# Interface mutations in a nanobody designed against a DUF1318 protein

The target was a DUF1318 domain-containing protein from Sphingomonadales.

Target sequence: MIRFIKKSCFQSLSRTAFALGLTLATAAGAQGGDDILQSGLANGVIGEKIDGYMGFAKSPSSSIKASVDALNIKRRAAYTAEAAKRGVTVEEWAVAVGCKTLASRVQDGQFYALADGKWQKKSGPIALPSTCG

Starting nanobody sequence: QVQLQESGGGLVQPGGSLRLSCAASGFSFNDYFMYWVRQAPEKGLEWVSTIIIIIGLTYYKDSVKGRFTVSRDNAKNTLYLQMNSLKPEDAAQYYCAASEFGWYEYRDYRGQGTQVTVSS

The two are predicted to dock like this:
């Protein structure tokens, strides 16, 4: 399914139409989730990890934690589908996506973590490990 | 606005080679996973190869490993598929695809395709 690239990180409520029994939960999460994630990134509470998942650089509020947990569940599902096509593990594909994210979408001033789990604040290009290619 | 245009298909004998090209426009090339997929009458749509443009990681379907090479020229916004040692089972419509990963979903674009025919 093709979506517009500008502001393409935003999720629309239209995807909830396929989960009628879940519309109440997903609708509420979808409207607040993207703004909550952007705020958590800007405040250094959350950040991207090289393993392909969002993590907590500081103790999160309950709403930030809920949004990140929901994001990571959805990410794992997406990674599982793509990994199967390529004959690699979910973990291998998730790291490949994490490498790309750290190379492209993490902004200066945001936090990220490499495989050692130590949170760092981005200032210029991230020094990626050789496993990123 | 995103456009993908494949070229380089044709008729080739078993064991021959073709080089497919995919000219991309309307987006920042480095932000994408780029894919080759193919469709044969018997199999439906089948993934062939992926390249993660910004970091250069590549992946291949097992049946094409060692025969096909995906590559890119970022200055020209162009993706390539070098296909060597072609077999009858490689005959298909080949599509170039681009995918961006947002928060948790892929957004996909696909070209019109170029036909590869392998016959003696």
């Amino acid at each position: 399914m093709i979506r517009f690239i500008k502001k393409s990180c935003f999720q629309s409520l239209s995807r909830t139409a396929f989960a009628l029994g879940l519309t109440l939960a997903t609708a509420a999460g979808a409207q607040g989730g993207d703004d909550i994630l952007q705020s958590g990134l800007a405040n250094g509470v959350i950040g991207e990890k090289i393993d392909g998942y969002m993590g907590f650089a500081k103790s999160p509020s309950s709403s930030i934690k809920a949004s990140v947990d929901a994001l990571n569940i959805k990410r794992r599902a997406a990674y599982t589908a793509e990994a199967a096509k390529r004959g690699v593990t979910v973990e291998e594909w998730a790291v490949a996506v994490g490498c790309k994210t750290l190379a492209s979408r993490v902004q200066d001033g945001q936090f990220y973590a490499l495989a050692d789990g130590k949170w760092q604040k981005k200032s210029g290009p991230i020094a990626l490990p050789s496993t990123c290619g | 606005q995103v456009q993908l245009q494949e070229s380089g298909g044709g008729l080739v004998q078993p064991g021959g080679s073709l080089r497919l090209s995919c000219a991309a426009s309307g987006f920042s090339f480095n932000d994408y996973f780029m894919y080759w997929v193919r469709q044969a009458p018997e199999k439906g749509l089948e993934w062939v190869s992926t390249i993660i443009i910004i970091i250069g990681l590549t992946y291949y379907k097992d049946s094409v490993k060692g025969r096909f090479t995906v590559s890119r020229d970022n200055a020209k916004n162009t993706l390539y598929l070098q296909m060597n040692s072609l077999k009858p089972e490689d005959a298909a419509q080949y599509y170039c695809a681009a995918s961006e990963f947002g928060w948790y979903e892929y957004r996909d674009y696909r070209g019109q395709g170029t036909q590869v025919t392998v016959s003696s």

All structures and effects described here were predicted by a structural model, not measured.

## CDR2 and CDR1 around target Lys100

In trial 1, mutation of binder isoleucine 54 to valine left predicted binding essentially unchanged. In CDR2, Ile54 had rested against the target's helical residues Lys100, Ala103 and Ser104. Valine, one carbon smaller, kept Lys100 and Ala103 but lost Ser104. The binder also shifted, giving up some CDR2 packing and gaining contact with target Phe4, changes that may have offset one another. The starting design remained the template, the running best on which each mutation was made.

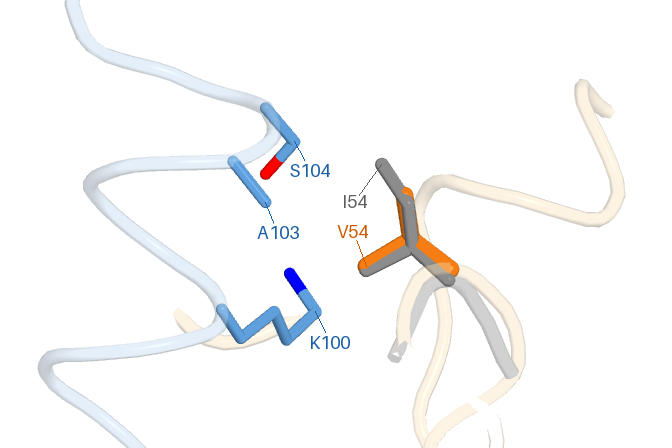
Isoleucine 54 (gray) to valine (orange), with target Lys100, Ala103 and Ser104 in blue. In every panel, a dashed line is a polar contact in that particular model; the text goes by what most predictions agree on, which may be fewer bonds.

Trial 2 changed isoleucine 54 to tyrosine, and predicted affinity was lower. Tyrosine found no lasting contact to replace those of isoleucine. As the binder moved, its Trp47 stopped packing against target Lys85, and its Trp103 against target Asp34. The ring was probably too bulky for this site.

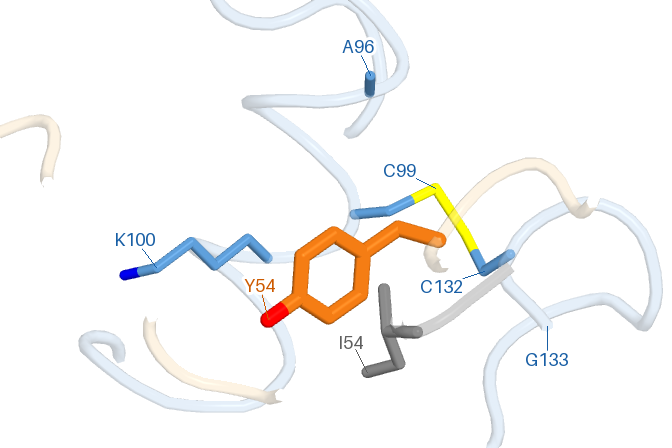
Isoleucine 54 to tyrosine near target Ala96, Cys99 and Lys100, with the template superimposed on the new pose.

Aspartate 31 to glutamate, in trial 3, made no appreciable difference to predicted binding. Both versions of this CDR1 residue formed a backbone hydrogen bond to target Lys100, which may explain why a longer side chain mattered little. The mutation was not carried forward.

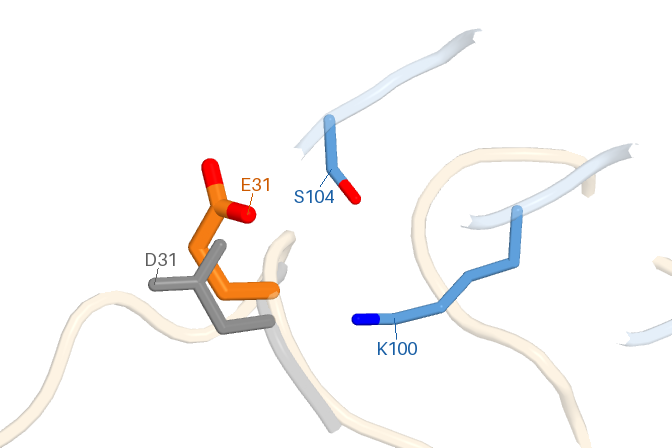
Aspartate 31 to glutamate, with target Lys100 and Ser104.

## CDR3 against the target helices

Trial 4, tyrosine 104 to methionine, was strongly disfavored by the calculation. Binder Tyr104 had lain against target Leu71, Lys74 and Arg75, whereas the mutant could not be placed reliably. A flat ring may cover the leucine and the hydrocarbon stems of the basic side chains better than flexible methionine does.

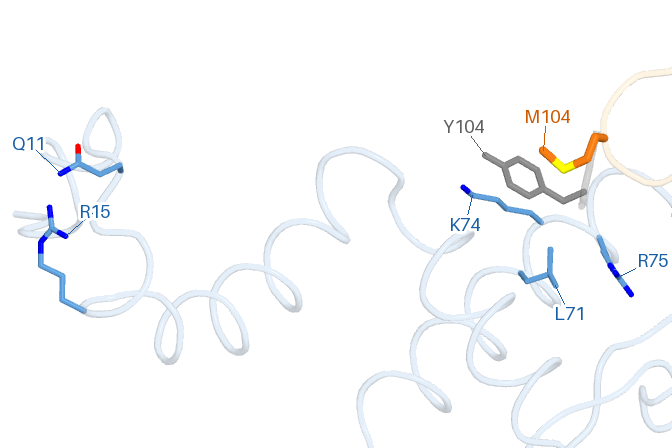
Tyrosine 104 to methionine, with target residues including Leu71, Lys74 and Arg75.

In trial 5, tyrosine 106 to leucine greatly reduced predicted binding. Binder Tyr106 had packed against target Glu82 and formed a hydrogen bond with target Trp93. Leucine removed both the ring and the hydroxyl, and no dependable binding mode emerged, so this trial alone could not show which loss mattered.

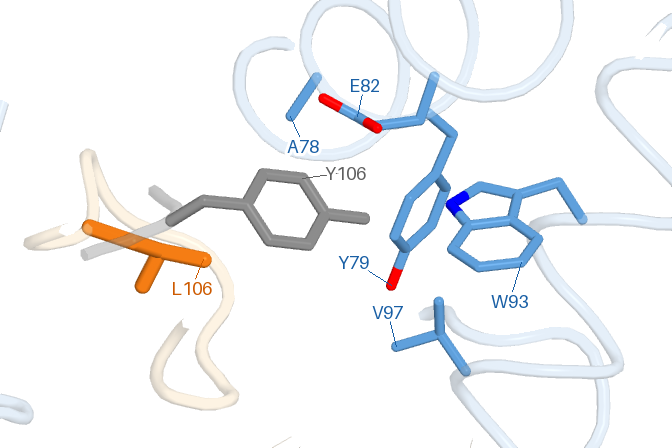
Tyrosine 106 to leucine near target Tyr79, Glu82 and Trp93, with the variant superimposed on the template's pose.

In trial 6, tyrosine 106 to phenylalanine improved predicted binding. The hydrogen bond to target Trp93 disappeared, but the ring kept its contact with Glu82 and now also met Ala78, Tyr79 and Val97. Removing the hydroxyl probably let it settle into this largely nonpolar patch, and the contrast with leucine suggested that the ring was the useful part. The gain came despite a shift that cost some packing against target Lys85, Arg86 and Lys100. The Phe106 design became the template.

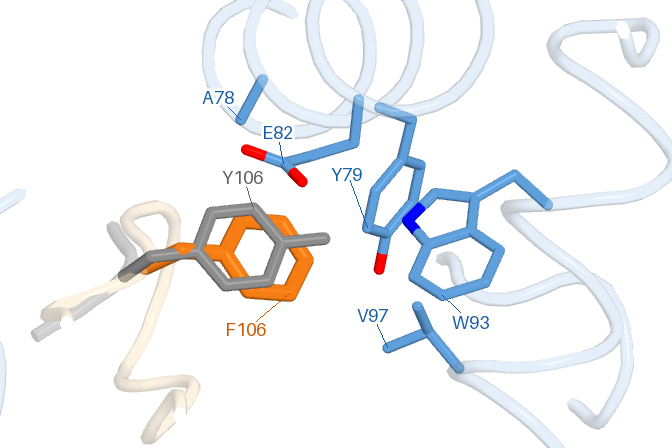
Tyrosine 106 to phenylalanine, with target Ala78, Tyr79, Glu82, Trp93 and Val97.

## CDR2 near target Ala103 and the C-terminus

Trial 7 introduced isoleucine 54 to valine into the new template, and the result was expected to be a much weaker binder. Here Ile54 contacted target Ala103 and Ser104 but no longer Lys100. Valine, in a shifted pose, only grazed Lys100 and Ala103. The mutation had been neutral in trial 1, so the binding geometry adopted with Phe106 may have made the longer reach of isoleucine more important.

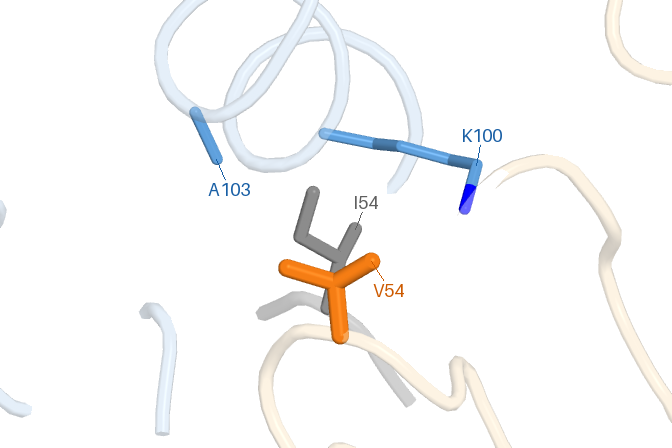
Isoleucine 54 to valine near target Lys100 and Ala103, with the template superimposed on the new pose.

Leucine 57 to tyrosine, in trial 8, was computed to be highly unfavorable. Binder Leu57 had sat against Cys132 and Gly133 at the target's C-terminus, while tyrosine merely brushed Thr131. With the binder repositioned, its Phe106 gained contact with target Trp93, but its Ile55 lost target Cys99 and its Trp103 lost target Gln38. The larger side chain apparently fitted poorly and disturbed the wider interface.

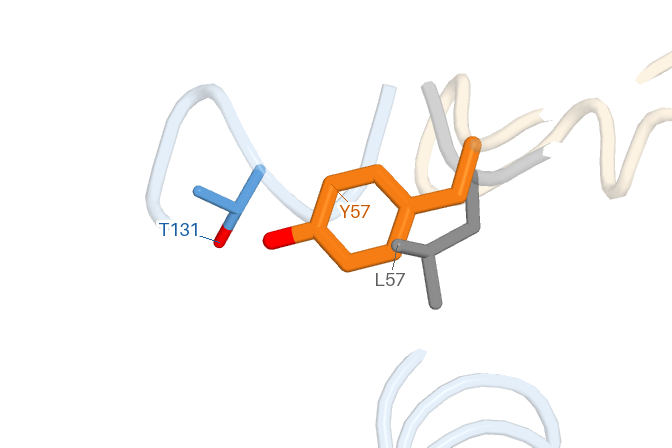
Leucine 57 to tyrosine near target Thr131, with the template superimposed on the new pose.

## The aromatic residues of CDR3

Trial 9 changed phenylalanine 101 to arginine, and predicted affinity was far lower. Binder Phe101 had nestled against target Arg75, Tyr79 and Val97, with a backbone hydrogen bond to Arg105. The mutant yielded no trustworthy arrangement of the complex. Arginine probably sacrificed nonpolar packing while bringing a positive charge close to the target's own arginines.

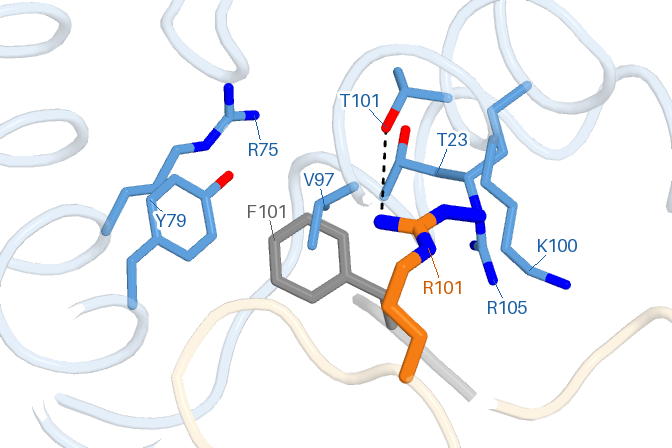
Phenylalanine 101 to arginine, with target residues including Arg75, Tyr79, Val97 and Arg105.

Phenylalanine 106 to methionine, in trial 10, was heavily disfavored by the calculation. Methionine retained contact with target Glu82 but lost Ala78, Tyr79 and Val97, and the accompanying shift took binder Trp103 off target Leu37. Together with the leucine result, this suggested that position 106 needed the shape of an aromatic ring as well as nonpolar character.

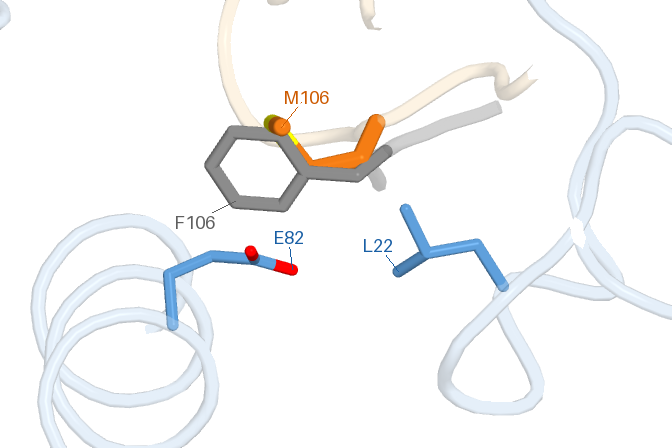
Phenylalanine 106 to methionine near target Leu22 and Glu82, with the template superimposed on the new pose.

In trial 11, tryptophan 103 to glutamine reduced predicted binding. The binder's indole ring had spanned target Leu37, Gln38, Leu41 and Met54. Glutamine preserved the backbone hydrogen bond to target Arg75 but packed only against Cys9. A new hydrogen bond from binder Tyr104 to target Asp34, and contact between binder Phe106 and target Trp93, apparently did not make up for leaving that mostly hydrophobic surface.

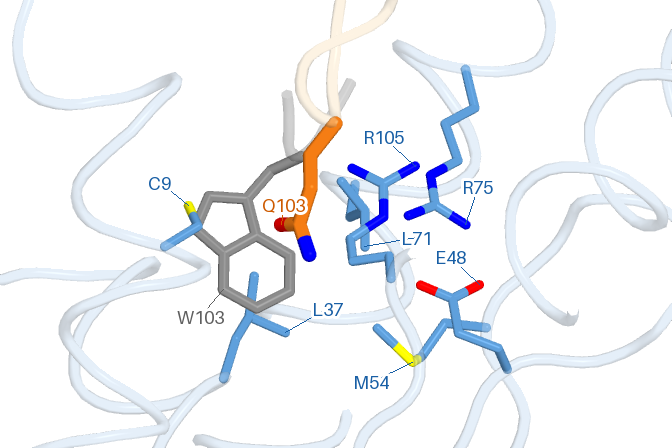
Tryptophan 103 to glutamine, with target residues including Cys9, Leu37, Met54 and Arg75.

## The CDR1 and CDR2 side of the interface

Trial 12, leucine 57 to aspartate, gave a design expected to be a weaker binder. Packing against target Cys132 and Gly133 was replaced by a hydrogen bond to the Gly133 backbone, and a shift brought binder Asp108 against target Phe4. The new bond may have been too little to repay the lost packing and the cost of drawing a carboxylate partly out of water.

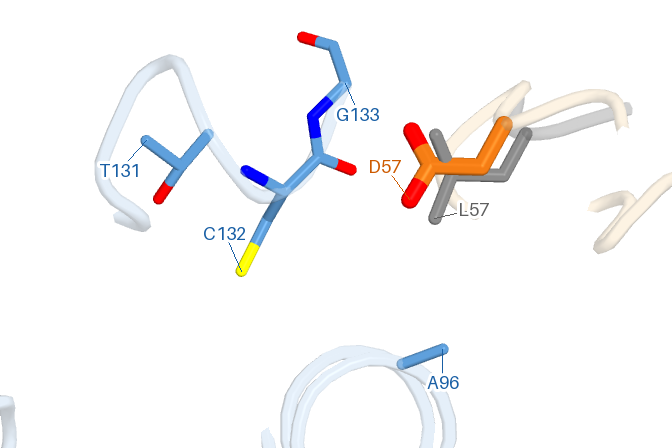
Leucine 57 to aspartate, with target Ala96, Thr131, Cys132 and Gly133.

With phenylalanine 33 to tyrosine, in trial 13, predicted binding was sharply reduced. In CDR1, Phe33 had fitted against target Trp93, Val97 and Lys100, but the mutant's position on the target was uncertain. Since the side chains differ only by a hydroxyl, the site may lack either room or a hydrogen-bonding partner for that group.

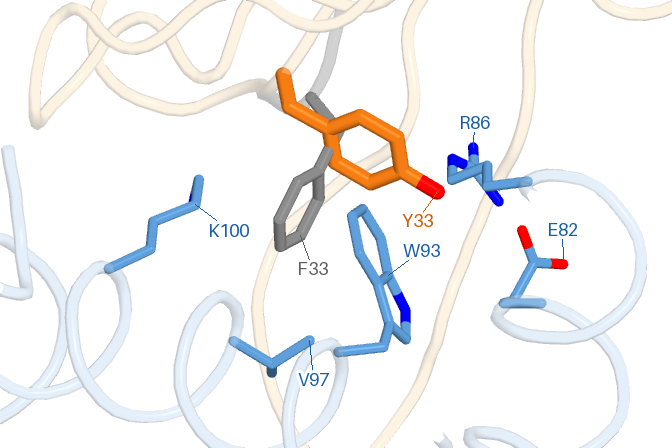
Phenylalanine 33 to tyrosine near target Trp93, Val97 and Lys100, with the variant superimposed on the template's pose.

Trial 14, phenylalanine 29 to isoleucine, was favored by the calculation. Neither residue at this CDR1 position made a persistent contact with the target, so the contacts did not explain the gain. The binder did shift, and an indirect effect on the loop's shape was possible. The design carrying Ile29 and Phe106 became the template.

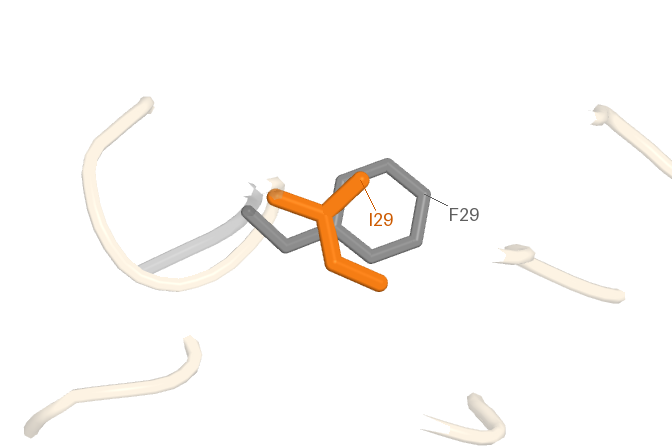
Phenylalanine 29 to isoleucine, with the earlier binder superimposed on the new pose and no target residue near enough to draw.

In trial 15, isoleucine 54 to valine was made on this template and was computed to be very unfavorable. Ile54 had again contacted target Ala103 and Ser104, whereas the valine design had no reliably predicted placement. As in trial 7, the shorter side chain may have lacked the reach required once Phe106 was present.

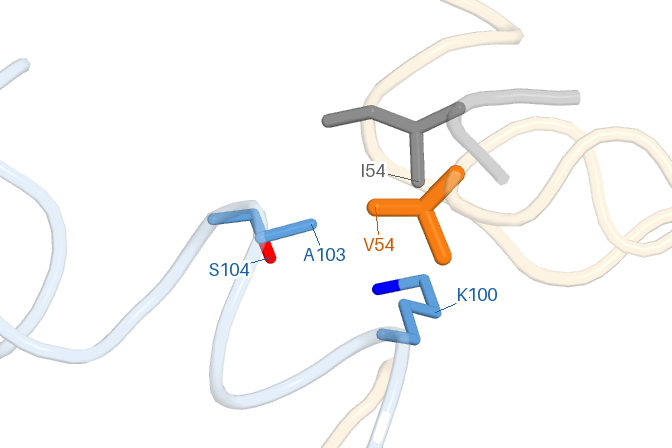
Isoleucine 54 to valine near target Lys100, Ala103 and Ser104, with the variant superimposed on the template's pose.

## The whole interface

The best design combined tyrosine 106 to phenylalanine with phenylalanine 29 to isoleucine. Its predicted affinity was far higher than that of the starting nanobody, and its interface was modelled with confidence.

Final nanobody sequence: QVQLQESGGGLVQPGGSLRLSCAASGFSINDYFMYWVRQAPEKGLEWVSTIIIIIGLTYYKDSVKGRFTVSRDNAKNTLYLQMNSLKPEDAAQYYCAASEFGWYEFRDYRGQGTQVTVSS

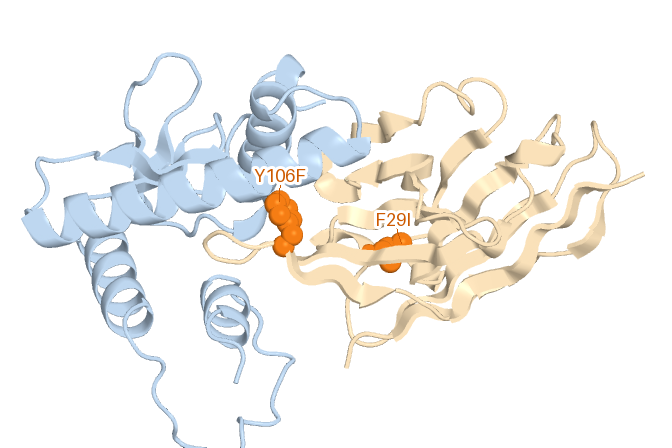
The final complex, with the target in pale blue, the binder in pale orange, and the Ile29 and Phe106 side chains as orange spheres.

The predictions favored a binder that laid aromatic side chains across the target's helices. In CDR3, these were Phe101 against target Tyr79 and Val97, Trp103 against Leu37 and Leu41, Tyr104 against Leu71, Lys74 and Arg75, and Phe106 against Ala78, Tyr79 and Val97. In CDR1, Phe33 covered target Trp93, Val97 and Lys100. Hydrogen bonds to target Asp34, Arg75, Arg86, Lys100 and Arg105 accompanied this packing.

In CDR2, the calculation preferred medium-sized aliphatic residues: Ile54 against target Ala103 and Ser104, and Leu57, which lay against target Ala96 in the final complex. Away from the contact surface, it preferred isoleucine to phenylalanine at binder position 29.

The predictions argued against replacing the CDR3 rings with the aliphatic, polar or charged residues tried, and against a ring hydroxyl at binder position 33 or 106. They also disfavored tyrosine at 54 or 57, aspartate at 57 despite its hydrogen bond, and valine at 54 in designs carrying Phe106.